Engineer: The site poses a mixed chemical problem. The target is a Histone H1 from Bacillota, and this face of it sets greasy residues such as Leu11, Leu15 and Val109 beside positive ones, Lys98, Arg102 and Lys106. A binder has to cover the first group and satisfy the second. Here are the two chains we start from.

Target: MKIKLSGIGALIKALNSETVNPRIKEAVKKNGADMHQKALELVPVDTGTLKRSITLEIKDGGLTAEVKEHTEYGVYLELGTRYMAAQPYMRPALNFVKDKFRNDLKKAVD

Starting binder: MEEEEKIIEKLEKMAQMLAKKYEHNKKVNALLKKMSKLIYELKHEPISSKEFEKLAKEIILAAIDVIIDSL

The two are predicted to dock like this:
Amino acid sequence: MKIKLSGIGALIKALNSETVNPRIKEAVKKNGADMHQKALELVPVDTGTLKRSITLEIKDGGLTAEVKEHTEYGVYLELGTRYMAAQPYMRPALNFVKDKFRNDLKKAVD
Amino acid sequence: MEEEEKIIEKLEKMAQMLAKKYEHNKKVNALLKKMSKLIYELKHEPISSKEFEKLAKEIILAAIDVIIDSL
């Protein structure tokens, strides 16, 4: 399962020709790190395998931050099953950073 | 010379994709209006660097809200 913070990379490239705003990349990296840390705090810890599997990758030349878990069962924990209640950790981590990410992006454009 | 034509092509391609994918989205339609304004001015008027930057910032700010609301 994965969640992405994207810094509107295609539009920024279109409007700046080939120049990318370093402040946008900084906002993406900072908020991606905060989202990753929050997911680690929220994830249910049974064996630690799921927690250790959660990675942060910076993609698209710094315009995308991706937080991904690498287990076969992490998605079933997040969403729940017919027999198991949801124990979300990725969606709440995204919601935790969402408003700050919006503000940081707007400040970077100003 | 060709810098403005490249910008126009990229903006038109993005606008067409947004219009098809997000039909009836109020914030996307507002974004499309801002993009159309810049496209029109690039095609038909001399535009200063200041006016270009002003319109580009308005487009980016509107796009930020569209993207964040979609997360």

Analyst: The binder is a 71-residue minibinder that meets the target through its helices 1 and 3. Its Leu11, Met14, Ile60 and Ile64 cover greasy surface, while Asp65 and Asp69 form salt bridges with the target's Arg102. Every structure here is a computed model, and every verdict on binding comes from a predicted interface score, not an experiment.

Engineer: Start away from the contacts. Tyr40 is on the binder's helix 2 and has no steady target contact. What does Y40A do?

Analyst: It is a poorer predicted binder, so Tyr40 stays. Ala40 doesn't touch the target either. The binder's Leu11 and Ala56 both lose their packing on the target's Leu15, while Met17 picks up Ala10. Perhaps losing a large aromatic side chain disturbs the binder itself, but the contacts don't prove it.

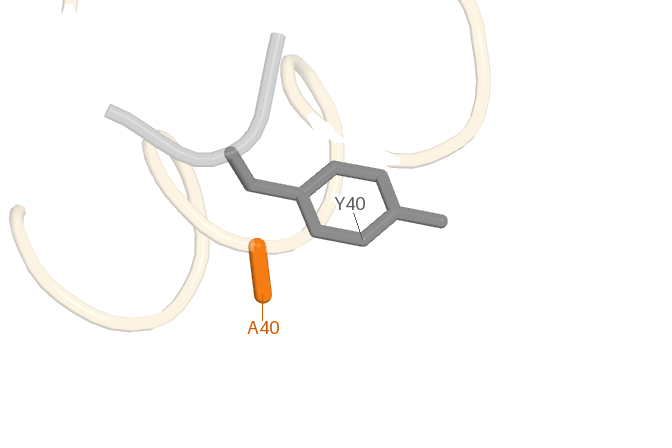
Close-up of Y40A, with the old side chain in gray and the new one in orange; no target residue, which would be blue, is close enough to be drawn. Each close-up shows one of several predicted models, with close polar atoms joined by dashes; some don't hold up in repeat predictions, and the text doesn't count them.

Engineer: Now helix 3. Ile68 packs on the target's Lys98, Phe101 and Arg102. What if I68G strips that side chain away?

Analyst: Predicted binding is much weaker, and Ile68 is kept. Gly68 makes only a marginal contact with Arg102, and the salt bridges from the binder's Asp65 and Asp69 to that arginine disappear too. The likely reason is that glycine has no side chain to cover Phe101.

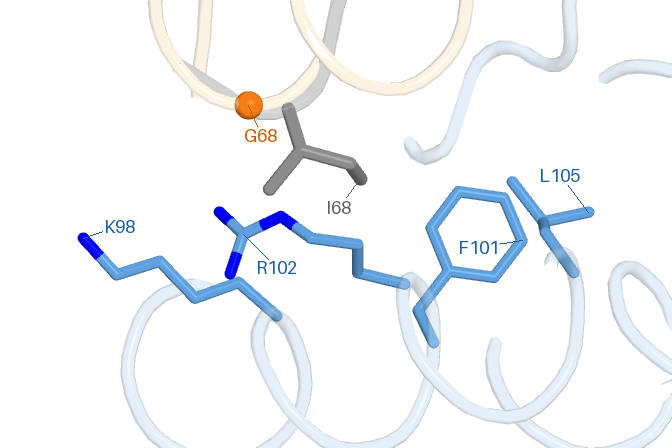
Close-up of I68G, with the target's Lys98, Phe101, Arg102 and Leu105 drawn.

Engineer: Ile64, one turn earlier, packs on the target's Arg102, Leu105 and Lys106. Two of those are charged, so does a polar side chain suit the spot? Try I64Q.

Analyst: The variant is far less likely to bind, by the model, so Ile64 remains. The prediction no longer settles on a believable way for the chains to dock, which leaves no new contacts to read. A plausible cause is that glutamine brings polarity to a place where isoleucine offers a greasy surface.

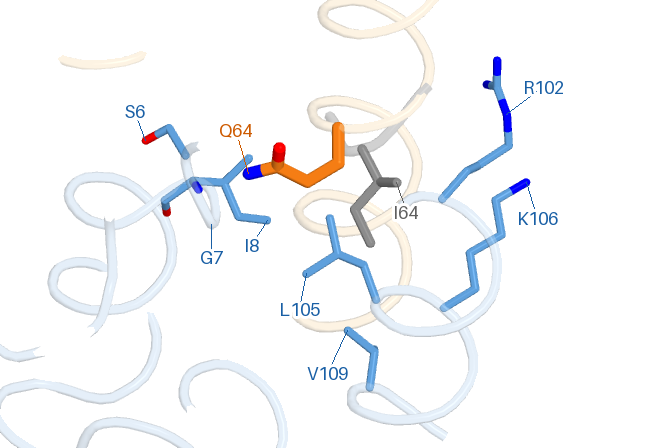
Close-up of I64Q, the variant laid onto the earlier design's pose, with the target's Ser6, Gly7, Ile8, Arg102, Leu105, Lys106 and Val109 drawn.

Engineer: Asp69 has a salt bridge with the target's Arg102. D69Q keeps a similar shape but removes the charge. Is that costly?

Analyst: It leaves predicted affinity essentially unchanged, and with no gain the mutation isn't adopted. Gln69 has no steady target contact, and Ile64 loses its packing on Arg102. In exchange, the binder's Leu71 packs on the target's Leu5, Lys98 and Phe101. Those new greasy contacts may offset the lost charge pairing.

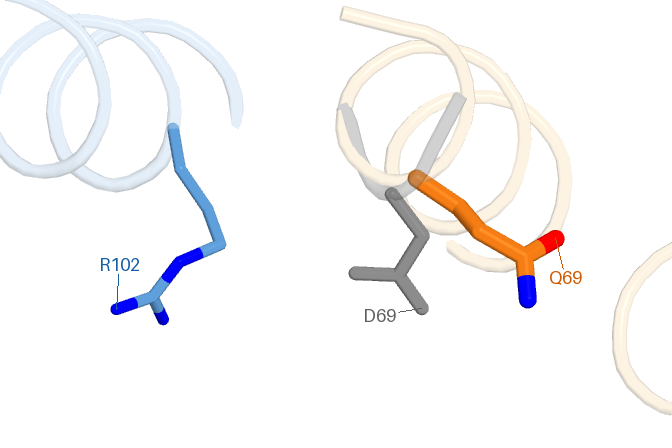
Close-up of D69Q, with the target's Arg102 drawn.

Engineer: Lys57 packs on the target's Val109. Matching valine with valine sounds reasonable, so how does K57V do?

Analyst: It is predicted to diminish binding severely, and Lys57 stays. The model finds no dependable docked arrangement. The starting contact with Val109 doesn't explain so large a drop. One possibility is that the position needs lysine's length or positive charge, since the target's negative Asp110 is next to Val109.

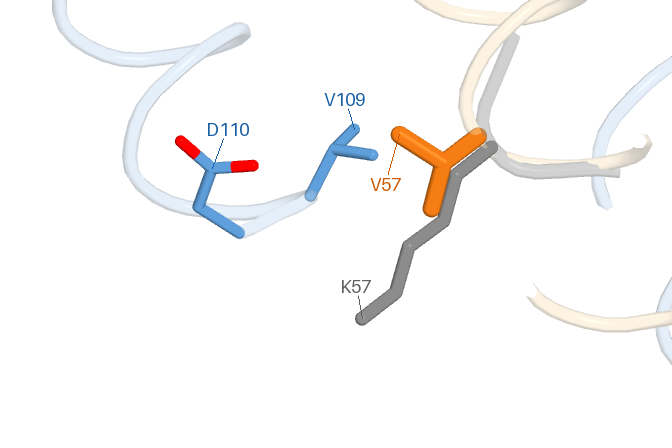
Close-up of K57V, the variant laid onto the earlier design's pose, with the target's Val109 and Asp110 drawn.

Engineer: Back to position 64 with a gentler change. I64V stays greasy and loses a single carbon.

Analyst: Even so, it is expected to reduce affinity, and the best design so far keeps Ile64. Val64 still packs on the target's Arg102, Leu105 and Lys106, so the list of contacts doesn't account for the loss. Valine's smaller size may simply fill the space less well.

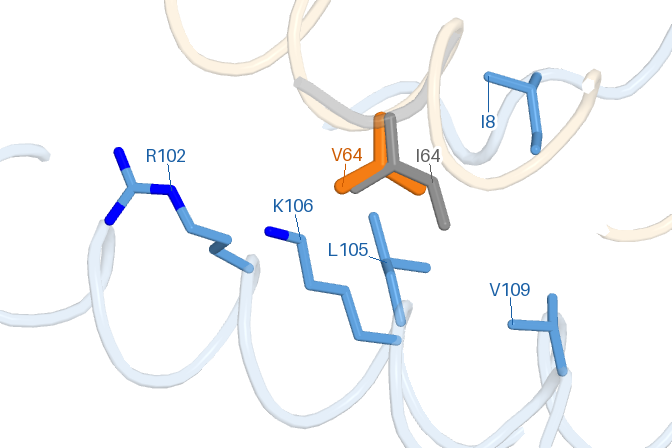
Close-up of I64V, with the target's Ile8, Arg102, Leu105, Lys106 and Val109 drawn.

Engineer: On helix 1, Lys10 packs on the target's Ala14. Does K10L, greasy against greasy, improve it?

Analyst: There is no real change in predicted binding, so Lys10 is retained. Leu10 packs on the same Ala14, while the neighboring Leu11 gives up its contact with the target's Leu15. Lysine's carbon chain can probably cover a small alanine about as well as leucine can.

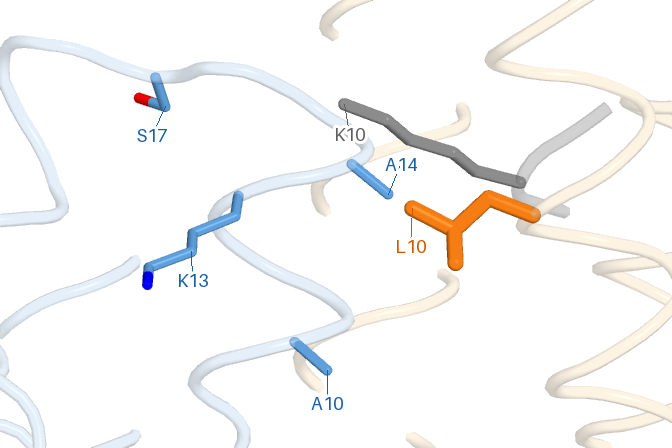
Close-up of K10L, with the target's Ala10, Lys13, Ala14 and Ser17 drawn.

Engineer: If valine is too small at 64, is bigger better? I64Y adds an aromatic ring.

Analyst: No, this is a far poorer predicted binder, and Ile64 holds its place. The pose shifts, and Tyr64 packs on the target's Ile12, Ile24, Val28, Phe101 and Leu105, with its side chain hydrogen-bonding to the backbone of the target's Leu63. Meanwhile, the binder's Lys10 loses Ala14, Ile60 loses Val109 and Asp65 loses its salt bridge with Lys106. The ring is probably too bulky for the original arrangement.

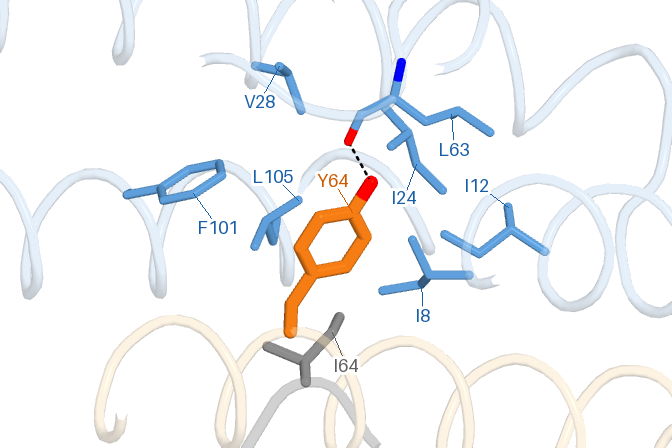
Close-up of I64Y, with the target's Ile8, Ile12, Ile24, Val28, Leu63, Phe101 and Leu105 drawn.

Engineer: Position 68 lies near the target's Lys98 and Arg102. Could a negative side chain exploit them? Consider I68E.

Analyst: Predicted binding drops steeply, and Ile68 stays. Glu68 has only a weak contact with Arg102 and forms no salt bridge. The binder's Asp65 loses its own bridge to Arg102, and Leu71 loses its backbone hydrogen bond to Lys98. Opposite charge doesn't seem to make up for lost greasy cover.

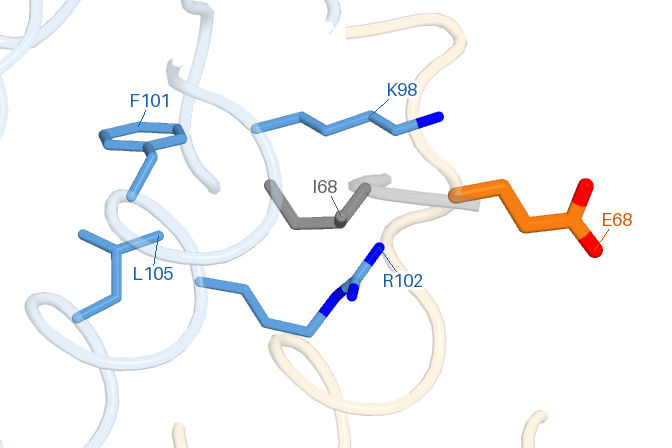
Close-up of I68E, with the target's Lys98, Phe101, Arg102 and Leu105 drawn.

Engineer: Asp65 bridges to both Arg102 and Lys106 on the target. What happens when D65R reverses its charge?

Analyst: The model rates the variant less likely to bind, so Asp65 remains. The pose shifts, and the Arg65 side chain hydrogen-bonds to the backbone of the target's Val109. Ile64 now reaches Leu11 and Leu15, but helix 1 loses contacts at Lys10, Leu11 and Met14. Repulsion between Arg65 and the target's positive residues is a reasonable explanation.

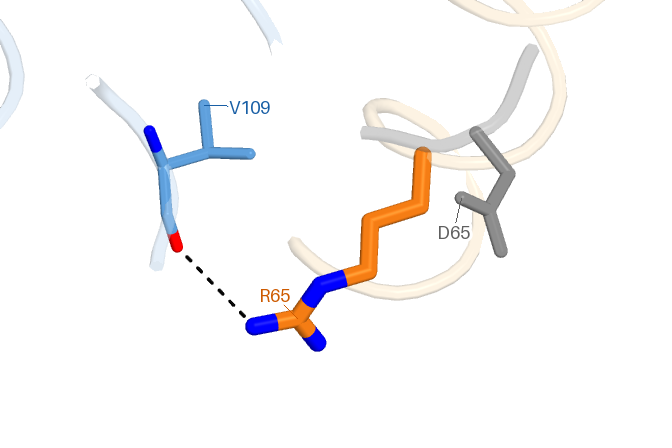
Close-up of D65R, the old binder laid onto the new pose, with the target's Val109 drawn.

Engineer: Position 68 again, this time with a small trim that stays greasy: I68V.

Analyst: This one is predicted to boost binding, and it is carried forward. Val68 still packs on the target's Lys98, Phe101 and Arg102. The binder's Leu71 adds packing on Phe101 and a backbone hydrogen bond to Arg91. The slightly smaller side chain may let that end of the binder settle closer.

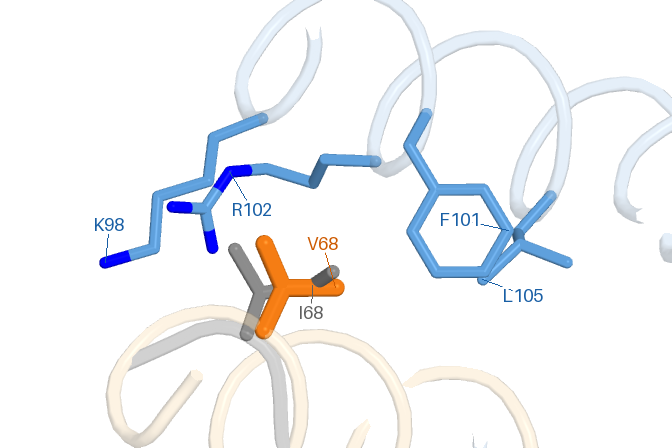
Close-up of I68V, with the target's Lys98, Phe101, Arg102 and Leu105 drawn.

Engineer: So Val68 is now in the best design so far. With it in place, what does a long positive side chain do at 64, as in I64R?

Analyst: It is expected to reduce affinity drastically, and Ile64 stays. No trustworthy docked pose emerges. Arg64 would sit where isoleucine packs beside the target's Arg102 and Lys106, so like charges probably repel, on top of the lost greasy contact.

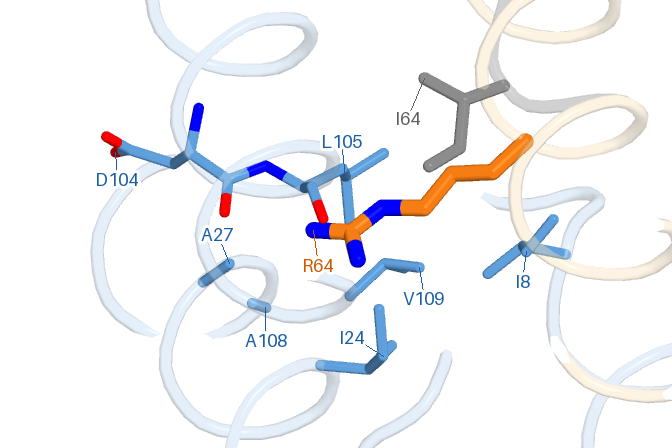
Close-up of I64R, the variant laid onto the earlier design's pose, with the target's Ile8, Ile24, Ala27, Asp104, Leu105, Ala108 and Val109 drawn.

Engineer: Met14 on helix 1 packs on the target's Ala10 and Leu11. How much does M14G matter?

Analyst: Binding is predicted to be weaker, and Met14 is kept. Gly14 has no steady target contact, and Leu71's backbone hydrogen bond to Arg91 is lost as well. Removing the side chain most likely leaves Ala10 and Leu11 poorly covered.

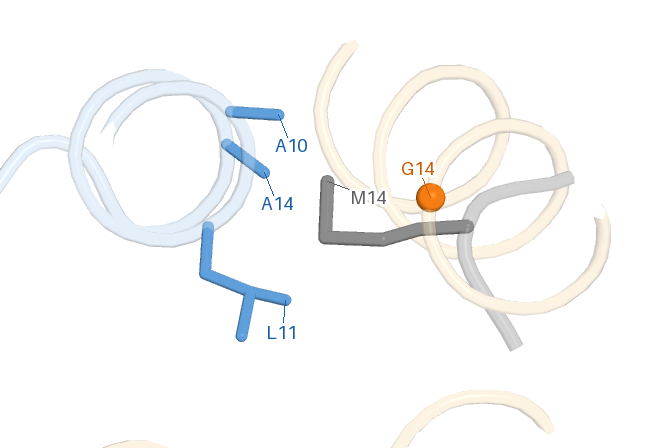
Close-up of M14G, with the target's Ala10, Leu11 and Ala14 drawn.

Engineer: Arginine at 64 has the wrong sign for that neighborhood. I64E has the opposite one.

Analyst: It is still a much poorer predicted binder, so Ile64 remains. Again the model offers no reliable pose. Attraction to the target's Arg102 and Lys106 apparently can't replace a greasy side chain here.

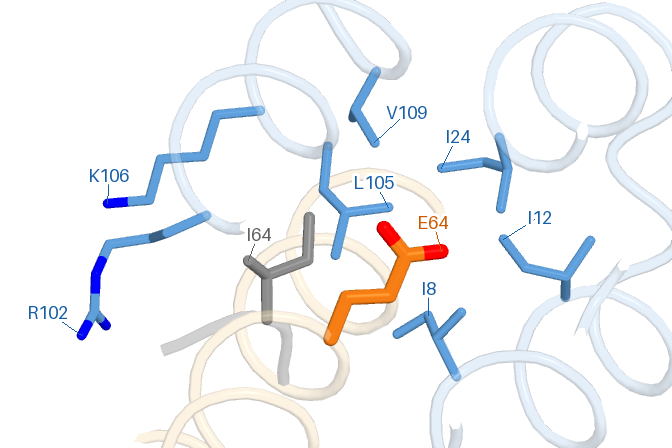
Close-up of I64E, the variant laid onto the earlier design's pose, with the target's Ile8, Ile12, Ile24, Arg102, Leu105, Lys106 and Val109 drawn.

Engineer: D69E keeps the negative charge and only lengthens the side chain. Does the bridge to the target's Arg102 survive?

Analyst: It doesn't, and predicted affinity falls sharply; Asp69 stays. Glu69 has no steady target contact, Asp65 loses its bridge to Arg102, and Val68 loses Phe101. The extra length may upset this crowded patch. The missing Asp69 bridge can't be the whole story, because D69Q lost it at no predicted cost, though that was in the starting design.

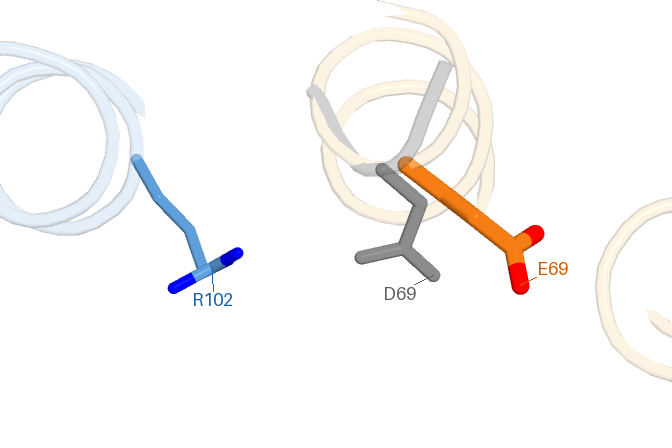
Close-up of D69E, with the target's Arg102 drawn.

Engineer: Ala56 on helix 3 packs on the target's Leu15. What does a little more bulk do, with A56V?

Analyst: The variant is more likely to bind, by the model, and becomes the best design so far. Oddly, Val56 has no steady target contact. Instead the binder's Met17 and Leu18 pack on Ala10, and Ile64 reaches Leu11, while Leu11 and Ile59 each lose a contact. The added bulk may shift how the helices sit, but that is a guess.

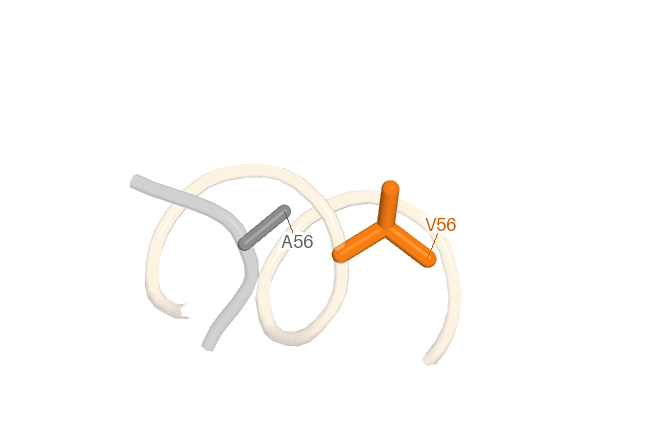
Close-up of A56V, the old binder laid onto the new pose; no target residue is close enough to be drawn.

Engineer: Which design comes out on top overall?

Analyst: The one carrying I68V and A56V together. It is predicted to bind much more strongly than the starting design.

Final binder: MEEEEKIIEKLEKMAQMLAKKYEHNKKVNALLKKMSKLIYELKHEPISSKEFEKLVKEIILAAIDVIVDSL

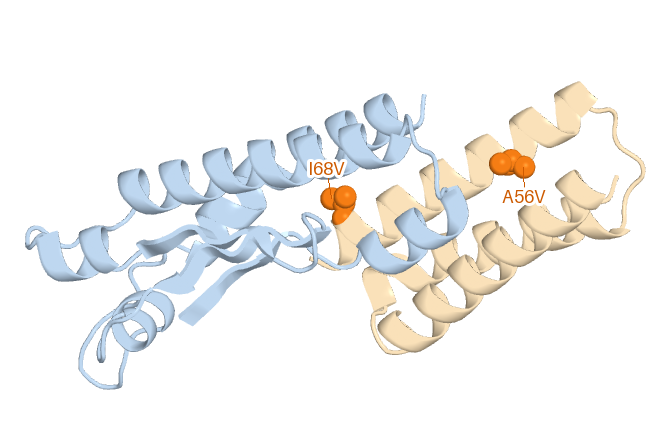
The whole final complex, with the target in pale blue, the binder in pale orange and the side chains that differ from the start as orange spheres.

Engineer: So what does this target want from a binder?

Analyst: The predictions favor a greasy core on helix 3. Position 64 wants isoleucine: valine is too little, tyrosine too much, and glutamine, arginine and glutamate all fail badly. In the final model, Ile64 packs on the target's Leu11, Leu105, Lys106 and Val109. Position 68 wants a compact, branched, greasy side chain, with valine ahead of isoleucine; avoid glycine and glutamate.

Engineer: And the charged positions?

Analyst: Keep Asp65, which faces Arg102 and Lys106, and don't put a positive charge there. Keep Asp69 as well, though with more doubt: glutamine is tolerated in the starting design, while glutamate does badly in the improved one. Lys57 is worth keeping over valine, and in the final model it forms a salt bridge with the target's Asp110.

Engineer: What about helix 1 and the positions off the interface?

Analyst: Met14 should keep a side chain that covers Ala10 and Leu11, since glycine is worse. Position 10 accepts lysine or leucine equally. Tyr40 and Val56 don't touch the target steadily, yet changes at both positions alter the prediction, so residues behind the interface deserve care too. All of this is what the model favors; whether any of these designs really binds is still unknown.